The target is BetT, a high-affinity choline uptake protein from Enterobacterales, and the sequence used here may be just one domain of it. The binder is a nanobody.

Target sequence: MGLQDRLSWKKRLSRLMNYPGTRYTKLMMETVCYPAMEEVAQELRLRGAAVELKSLPPEEGENLGHLDLLVHMGDEQNFIYKIWPQQYSVPGFTYRARSGKSTYYRLETFLLEGSQGNDLMDYSKEQVITDILDQYERT

Starting nanobody: EVQLVESGGGLVQAGESLRLSCAASGSISNFYSMGWYRQPPGKQREGVAAIFMFGTTEYAESVKGRFAISKANAKNTVYLQMNSLRPEDTAVYYCKVKHNGLDYWGQGTQVTVSS

Residues are numbered sequentially along each chain, without an antibody numbering scheme. The site on the target combines a helical face (K26, M29, E30, Y34, E38, Q42, R45), strand residues (V51 to L53, S55, L56, H66, L67) and loop residues (P57, L64, G65). All structures and outcomes here are computed, so real binding may differ. Each step mutates the nanobody and is compared with the best design so far.

What happens if we begin with F54L in CDR2 and G101Y in CDR3? The pair is predicted to be very harmful. The binder's F54 lies against target residues K26, M29, E30 and L64, and hydrogen bonds through its backbone to K26 and E30. Its G101 makes a backbone hydrogen bond to the target's Y34. After the mutations, the nanobody can no longer be placed reliably. Losing a flat ring or crowding a glycine position could each be responsible.

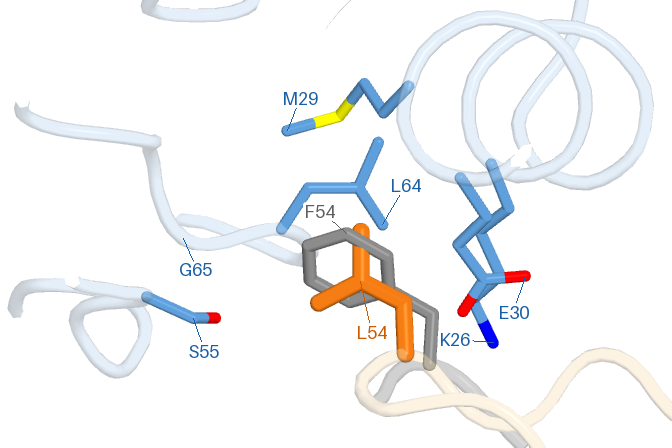
F54L near target residues K26, M29, E30 and L64, with the old side chain in gray, the new one in orange and the target's residues in blue. These views use one predicted model apiece and draw its polar contacts as dashes; a bond that most other predictions lack is treated as absent in the text.

How does CDR3 take K98D, H99R and L102E together? The prediction is that they do great harm. The binder's K98 rests against the target's Y34 and forms a salt bridge with E38, while H99 and L102 only graze Y34 and R45, respectively. The variant has no dependable binding position. Aspartate at 98 would face a like charge, a plausible cause, though the mutations cannot be separated.

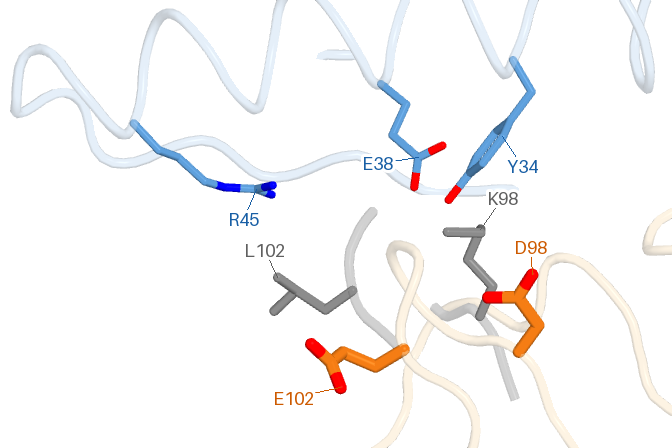
K98D and L102E with target residues Y34, E38 and R45.

Suppose we try Y32F in CDR1 with L102Y in CDR3? This is predicted to be helpful. F32 gives up the tyrosine's hydrogen bond to the backbone of target E30 but still touches E30 and Y34. Y102 lies against the target's R45 and hydrogen bonds to it, where leucine hardly reached. Aromatic rings pair well with arginine, which may explain the gain, although neither mutation is tested alone. Both are carried forward.

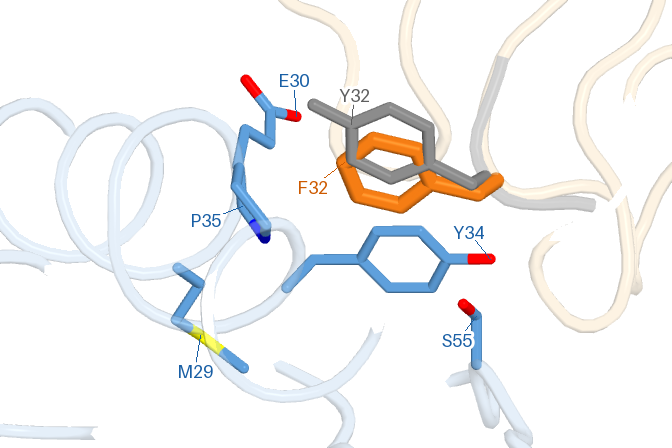
Y32F with target residues M29, E30, Y34 and P35.

What about F54A in CDR2, along with H99S and N100H in CDR3? Severe harm is predicted. Alanine removes the ring that F54 sets against the target's K26, M29 and E30. Histidine replaces N100, which hydrogen bonds to the target's R45 and to the backbone of L53, while H99 has little contact to lose. With both ends of the interface altered, no trustworthy complex emerges, and the blame cannot be divided.

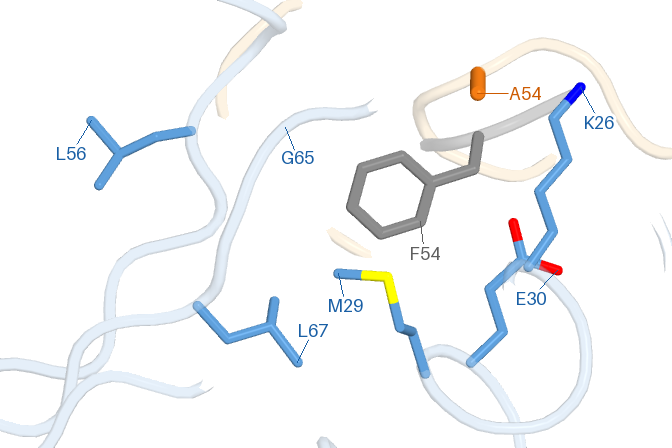
F54A laid onto the earlier design's pose, near target residues K26, M29, E30 and L67.

Can CDR3 carry the charges of G101R and Y102D? They are predicted to be highly harmful. The binder's G101 hydrogen bonds to target Y34, and Y102 leans on R45. Arginine near E38 and aspartate near R45 sound complementary, yet the nanobody finds no convincing position. Arginine may be too bulky where glycine sat, and aspartate lacks the tyrosine's broad surface.

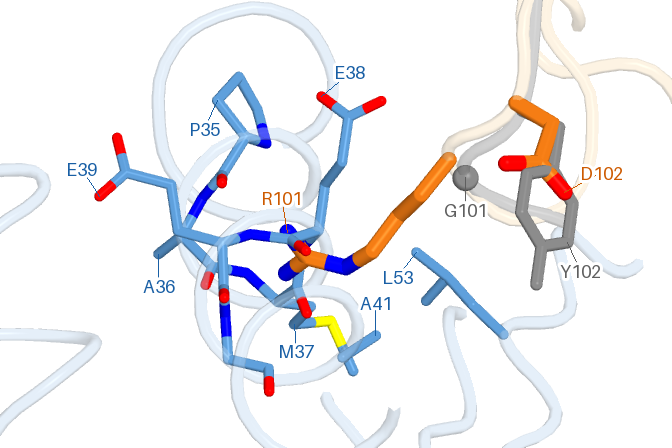
G101R and Y102D laid onto the earlier design's pose, near target residues including E38, E39 and L53.

What does G55N do alone in CDR2? It is predicted to be helpful. Both glycine and asparagine only brush the target's E30, so direct contacts do not explain the gain. The neighbors adjust: the binder's M53 moves from target L56 and P57 to L67, and F54 trades L67 for L64. An effect on the loop's shape is possible. N55 joins the best design so far.

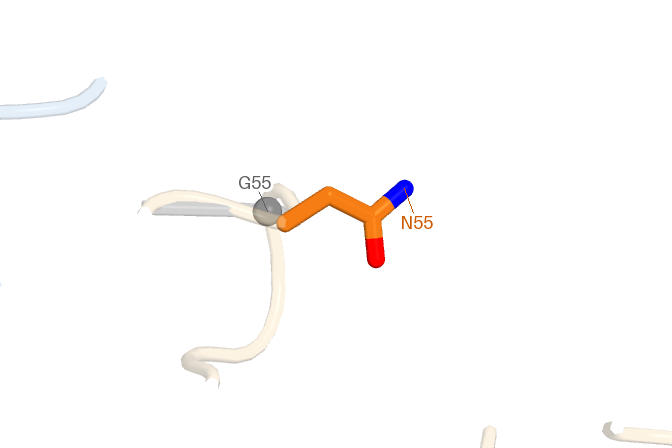
G55N, with no target residue close enough to be drawn.

Does it matter if F52Y adds a hydroxyl in CDR2? The mutation is predicted to be harmless, with no clear benefit. Either ring sits against the target's E30, and the hydroxyl finds no new partner on the target. The best design so far keeps F52.

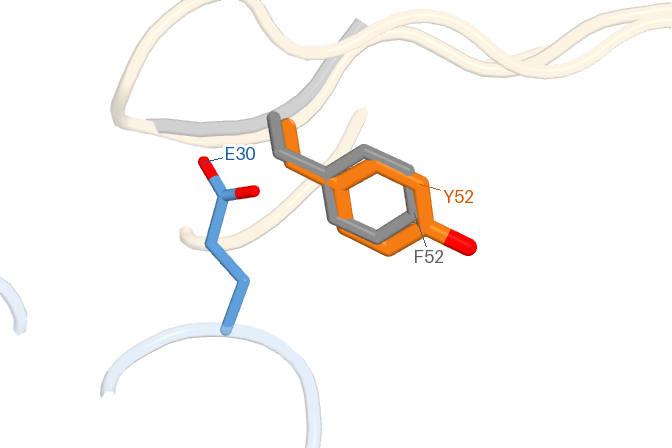
F52Y beside target residue E30.

What if the next step is F54D alone? A very harmful effect is predicted. The binder's F54 covers target K26, M29, E30, L64 and G65, whereas the aspartate variant cannot be positioned with any certainty. Here a single mutation is responsible. A short acid probably fails to cover the greasy surface of M29 and L64, and it would bring negative charge close to E30.

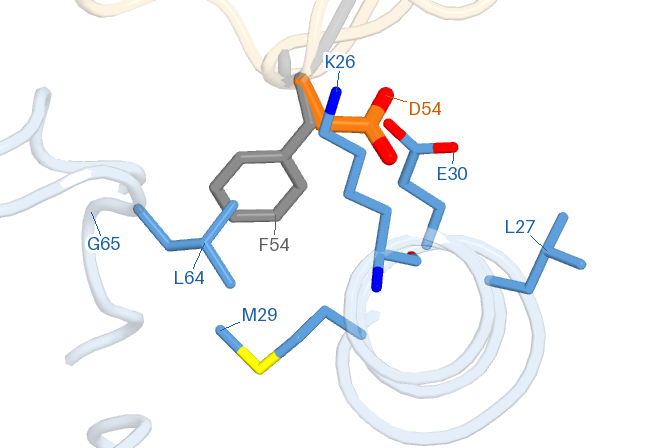
F54D laid onto the earlier design's pose, near target residues K26, M29, E30 and L64.

How do the conservative mutations S29A and F32Y in CDR1 and K98R in CDR3 fare? Together they are predicted to be strongly harmful. Position 29 has little contact either way, and Y32 regains its hydrogen bond to the backbone of target E30. R98 keeps the salt bridge with E38 but loses lysine's contact with Y34, and the binder's N100 loses its hydrogen bonds to R45. The larger arginine may displace CDR3, though this step does not isolate it.

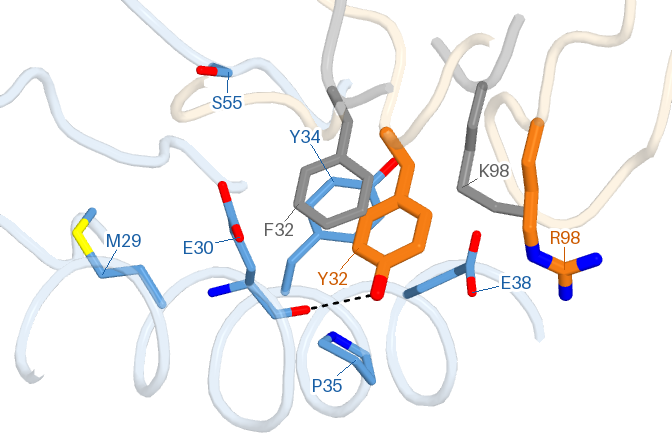
F32Y and K98R with target residues E30, Y34 and E38.

And N100D, on its own in CDR3? It is predicted to be harmful. Like asparagine, D100 hydrogen bonds through its backbone to target R45 and also bonds to the backbone of L53, and its side-chain hydrogen bond with R45 becomes a salt bridge. These contacts do not account for the setback. One possibility is that stripping water from a charged group costs more than the salt bridge returns.

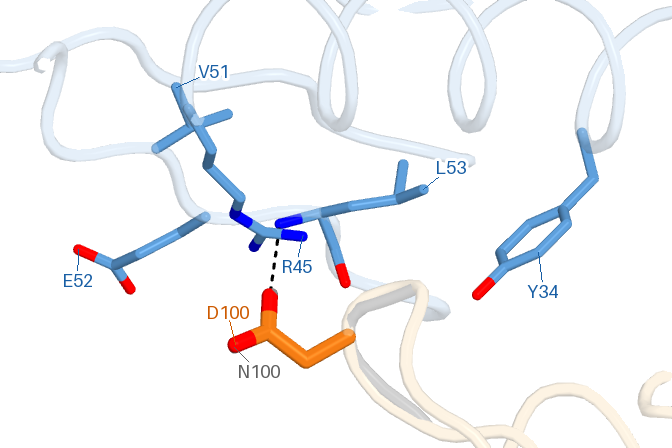
N100D with target residues R45, V51, E52 and L53.

What follows from F52I in CDR2? The predicted effect is very harmful. Isoleucine still touches the target's E30, as phenylalanine does, but the binder's F54 loses both its contact and its backbone hydrogen bond with E30. Since phenylalanine and tyrosine both serve at 52, a flat ring may support the loop in a way that a branched side chain cannot.

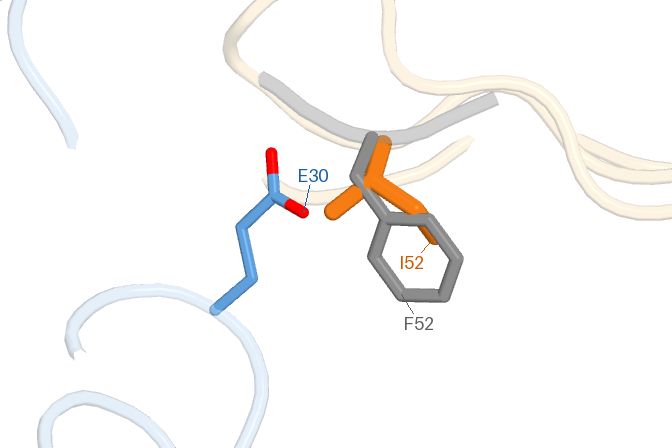
F52I beside target residue E30.

How does the larger ring of F54W fit? This mutation is predicted to be harmful. Tryptophan keeps phenylalanine's contacts with target K26, M29, E30 and G65 and exchanges L64 for L67, but the backbone hydrogen bond to E30 is gone. The binder's D103 also comes near the like-charged E38 of the target. The extra bulk seems to nudge the nanobody out of its seat.

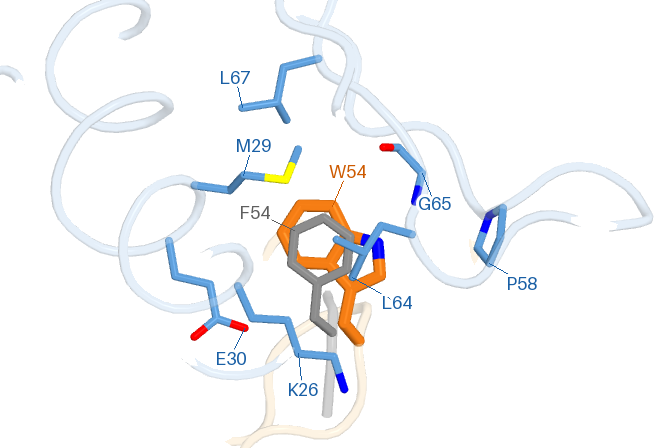
F54W with target residues K26, M29, E30, L64 and L67.

What do we get from F31M and F32S in CDR1 with G101L in CDR3? The combination is predicted to be extremely harmful. M31 loses phenylalanine's faint touch on target S55, and S32 keeps Y34 but lets go of E30. L101 meets E38, E39 and Q42 in place of glycine's hydrogen bond to Y34. The whole nanobody shifts, and its F54 leaves L64 and G65. New contacts apparently fail to make up for the original fit, though no one mutation can be blamed.

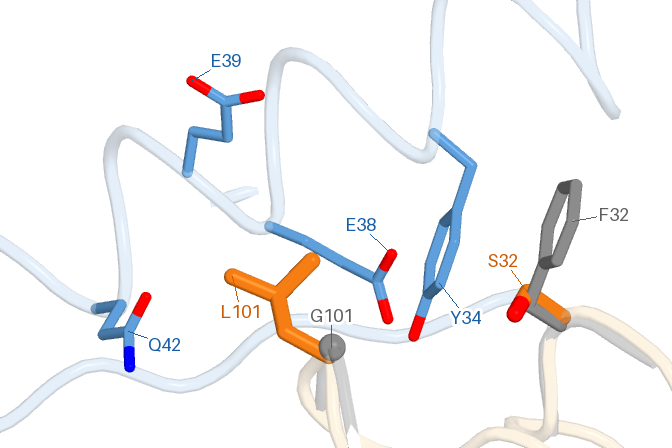
G101L and F32S with target residues Y34, E38, E39 and Q42, the old binder laid onto the new pose.

Where does N30T in CDR1 take us, combined with F52Y and M53F in CDR2? The prediction calls this step helpful. T30 settles against the target's P57, which asparagine only skims. F53 spans S55, L56 and P57, where methionine touched S55 and L67, and Y52 stays on E30. F52Y alone made little difference, so better coverage around P57 is a reasonable explanation, without settling which mutation matters. All three enter the best design so far.

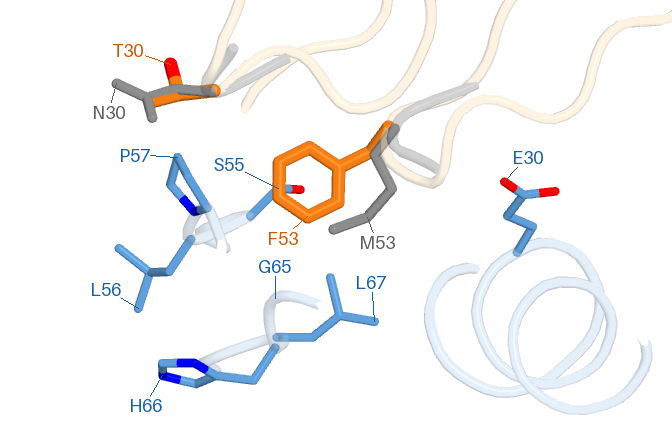
M53F and N30T with target residues S55, L56, P57 and L67.

What would F54E do in this CDR2? It is predicted to be severely harmful. Phenylalanine's fit against target K26, M29, E30, L64 and G65 gives way to a complex too uncertain to interpret. Glutamate reaches further than aspartate and could in principle pair with K26, but it probably has the same trouble with the nonpolar surface and the charge of E30.

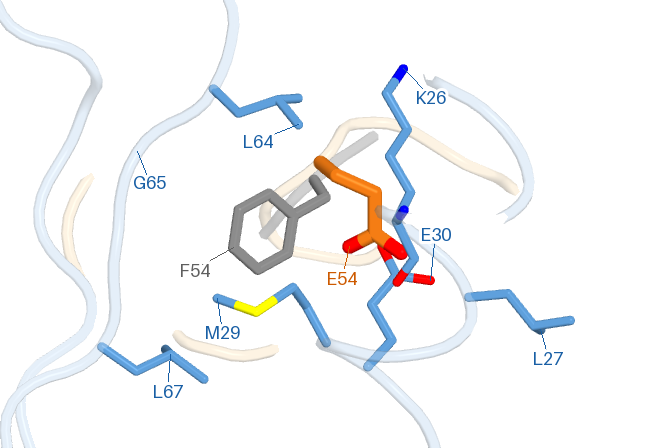
F54E laid onto the earlier design's pose, near target residues K26, M29, E30 and L64.

And F54Y, at the same position? This one is predicted to be harmless, leaving the design about level. Tyrosine keeps all of phenylalanine's contacts, including the backbone hydrogen bonds to target K26 and E30, and adds a hydrogen bond to the backbone of G65. The shared ring seems to matter more than the added bond. F54 stays.

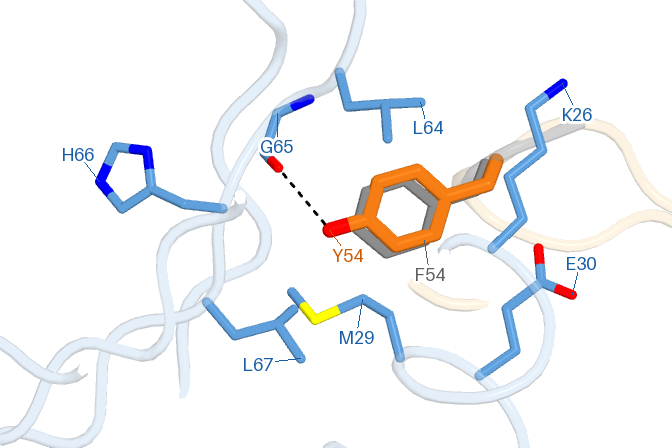
F54Y with target residues K26, M29, E30, L64 and G65.

What comes of F32K in CDR1 together with F53Y and F54T in CDR2? Great harm is predicted. The binder's F32 covers target E30 and Y34, F53 covers S55 to P57, and F54 fills the patch around M29. Once they are replaced, no credible arrangement remains. Losing the ring at 54 fits the earlier results, but K32 and Y53 cannot be judged separately.

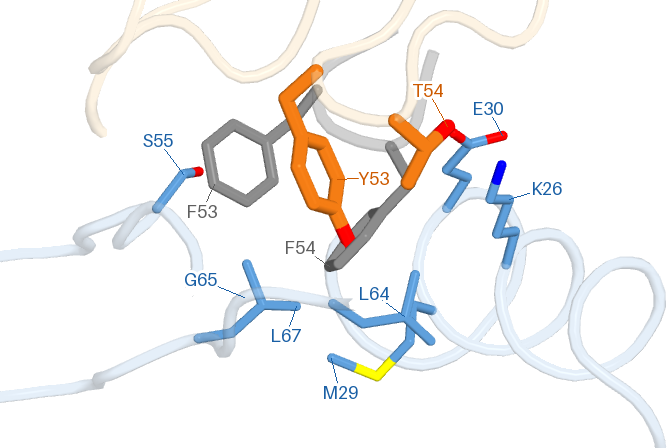
F54T and F53Y laid onto the earlier design's pose, near target residues K26, M29, E30, S55 and L64.

The best design overall carries N30T, Y32F, F52Y, M53F, G55N and L102Y. It is predicted to be far better than the starting nanobody, and its interface is modelled with confidence.

Final nanobody: EVQLVESGGGLVQAGESLRLSCAASGSISTFFSMGWYRQPPGKQREGVAAIYFFNTTEYAESVKGRFAISKANAKNTVYLQMNSLRPEDTAVYYCKVKHNGYDYWGQGTQVTVSS

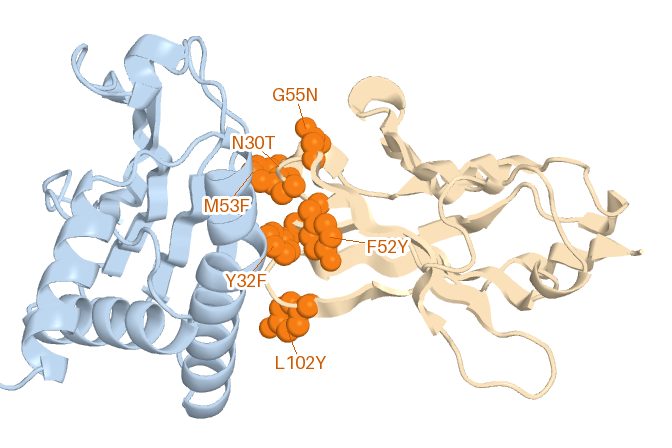
The whole final complex, with the target in pale blue, the binder in pale orange and the side chains that differ from the start as orange spheres.

So what does this target want from a binder? Around its K26, M29, E30 and L64, the predictions favor phenylalanine or tyrosine at binder position 54, with the backbone hydrogen bonded to K26 and E30. They favor either of those rings at 52 and asparagine over glycine at 55, while the unchanged T56 hydrogen bonds to E30. The preferred design also sets F32 against the target's E30 and Y34, and T30 and F53 against P57, although these arrived in combinations.

In CDR3, the predictions favor neutral asparagine at 100, bonded to the target's R45 and L53. With less certainty, since these positions never changed alone, they favor lysine at 98 for Y34 and E38, glycine at 101, and tyrosine at 102 against R45. They argue against acids or tryptophan at 54, isoleucine at 52 and aspartate at 100, and every combination that removed the ring at 54 or enlarged 101 fared badly. Throughout, they favor preserving the fit of the rings and backbone over simply adding a hydrogen bond or salt bridge.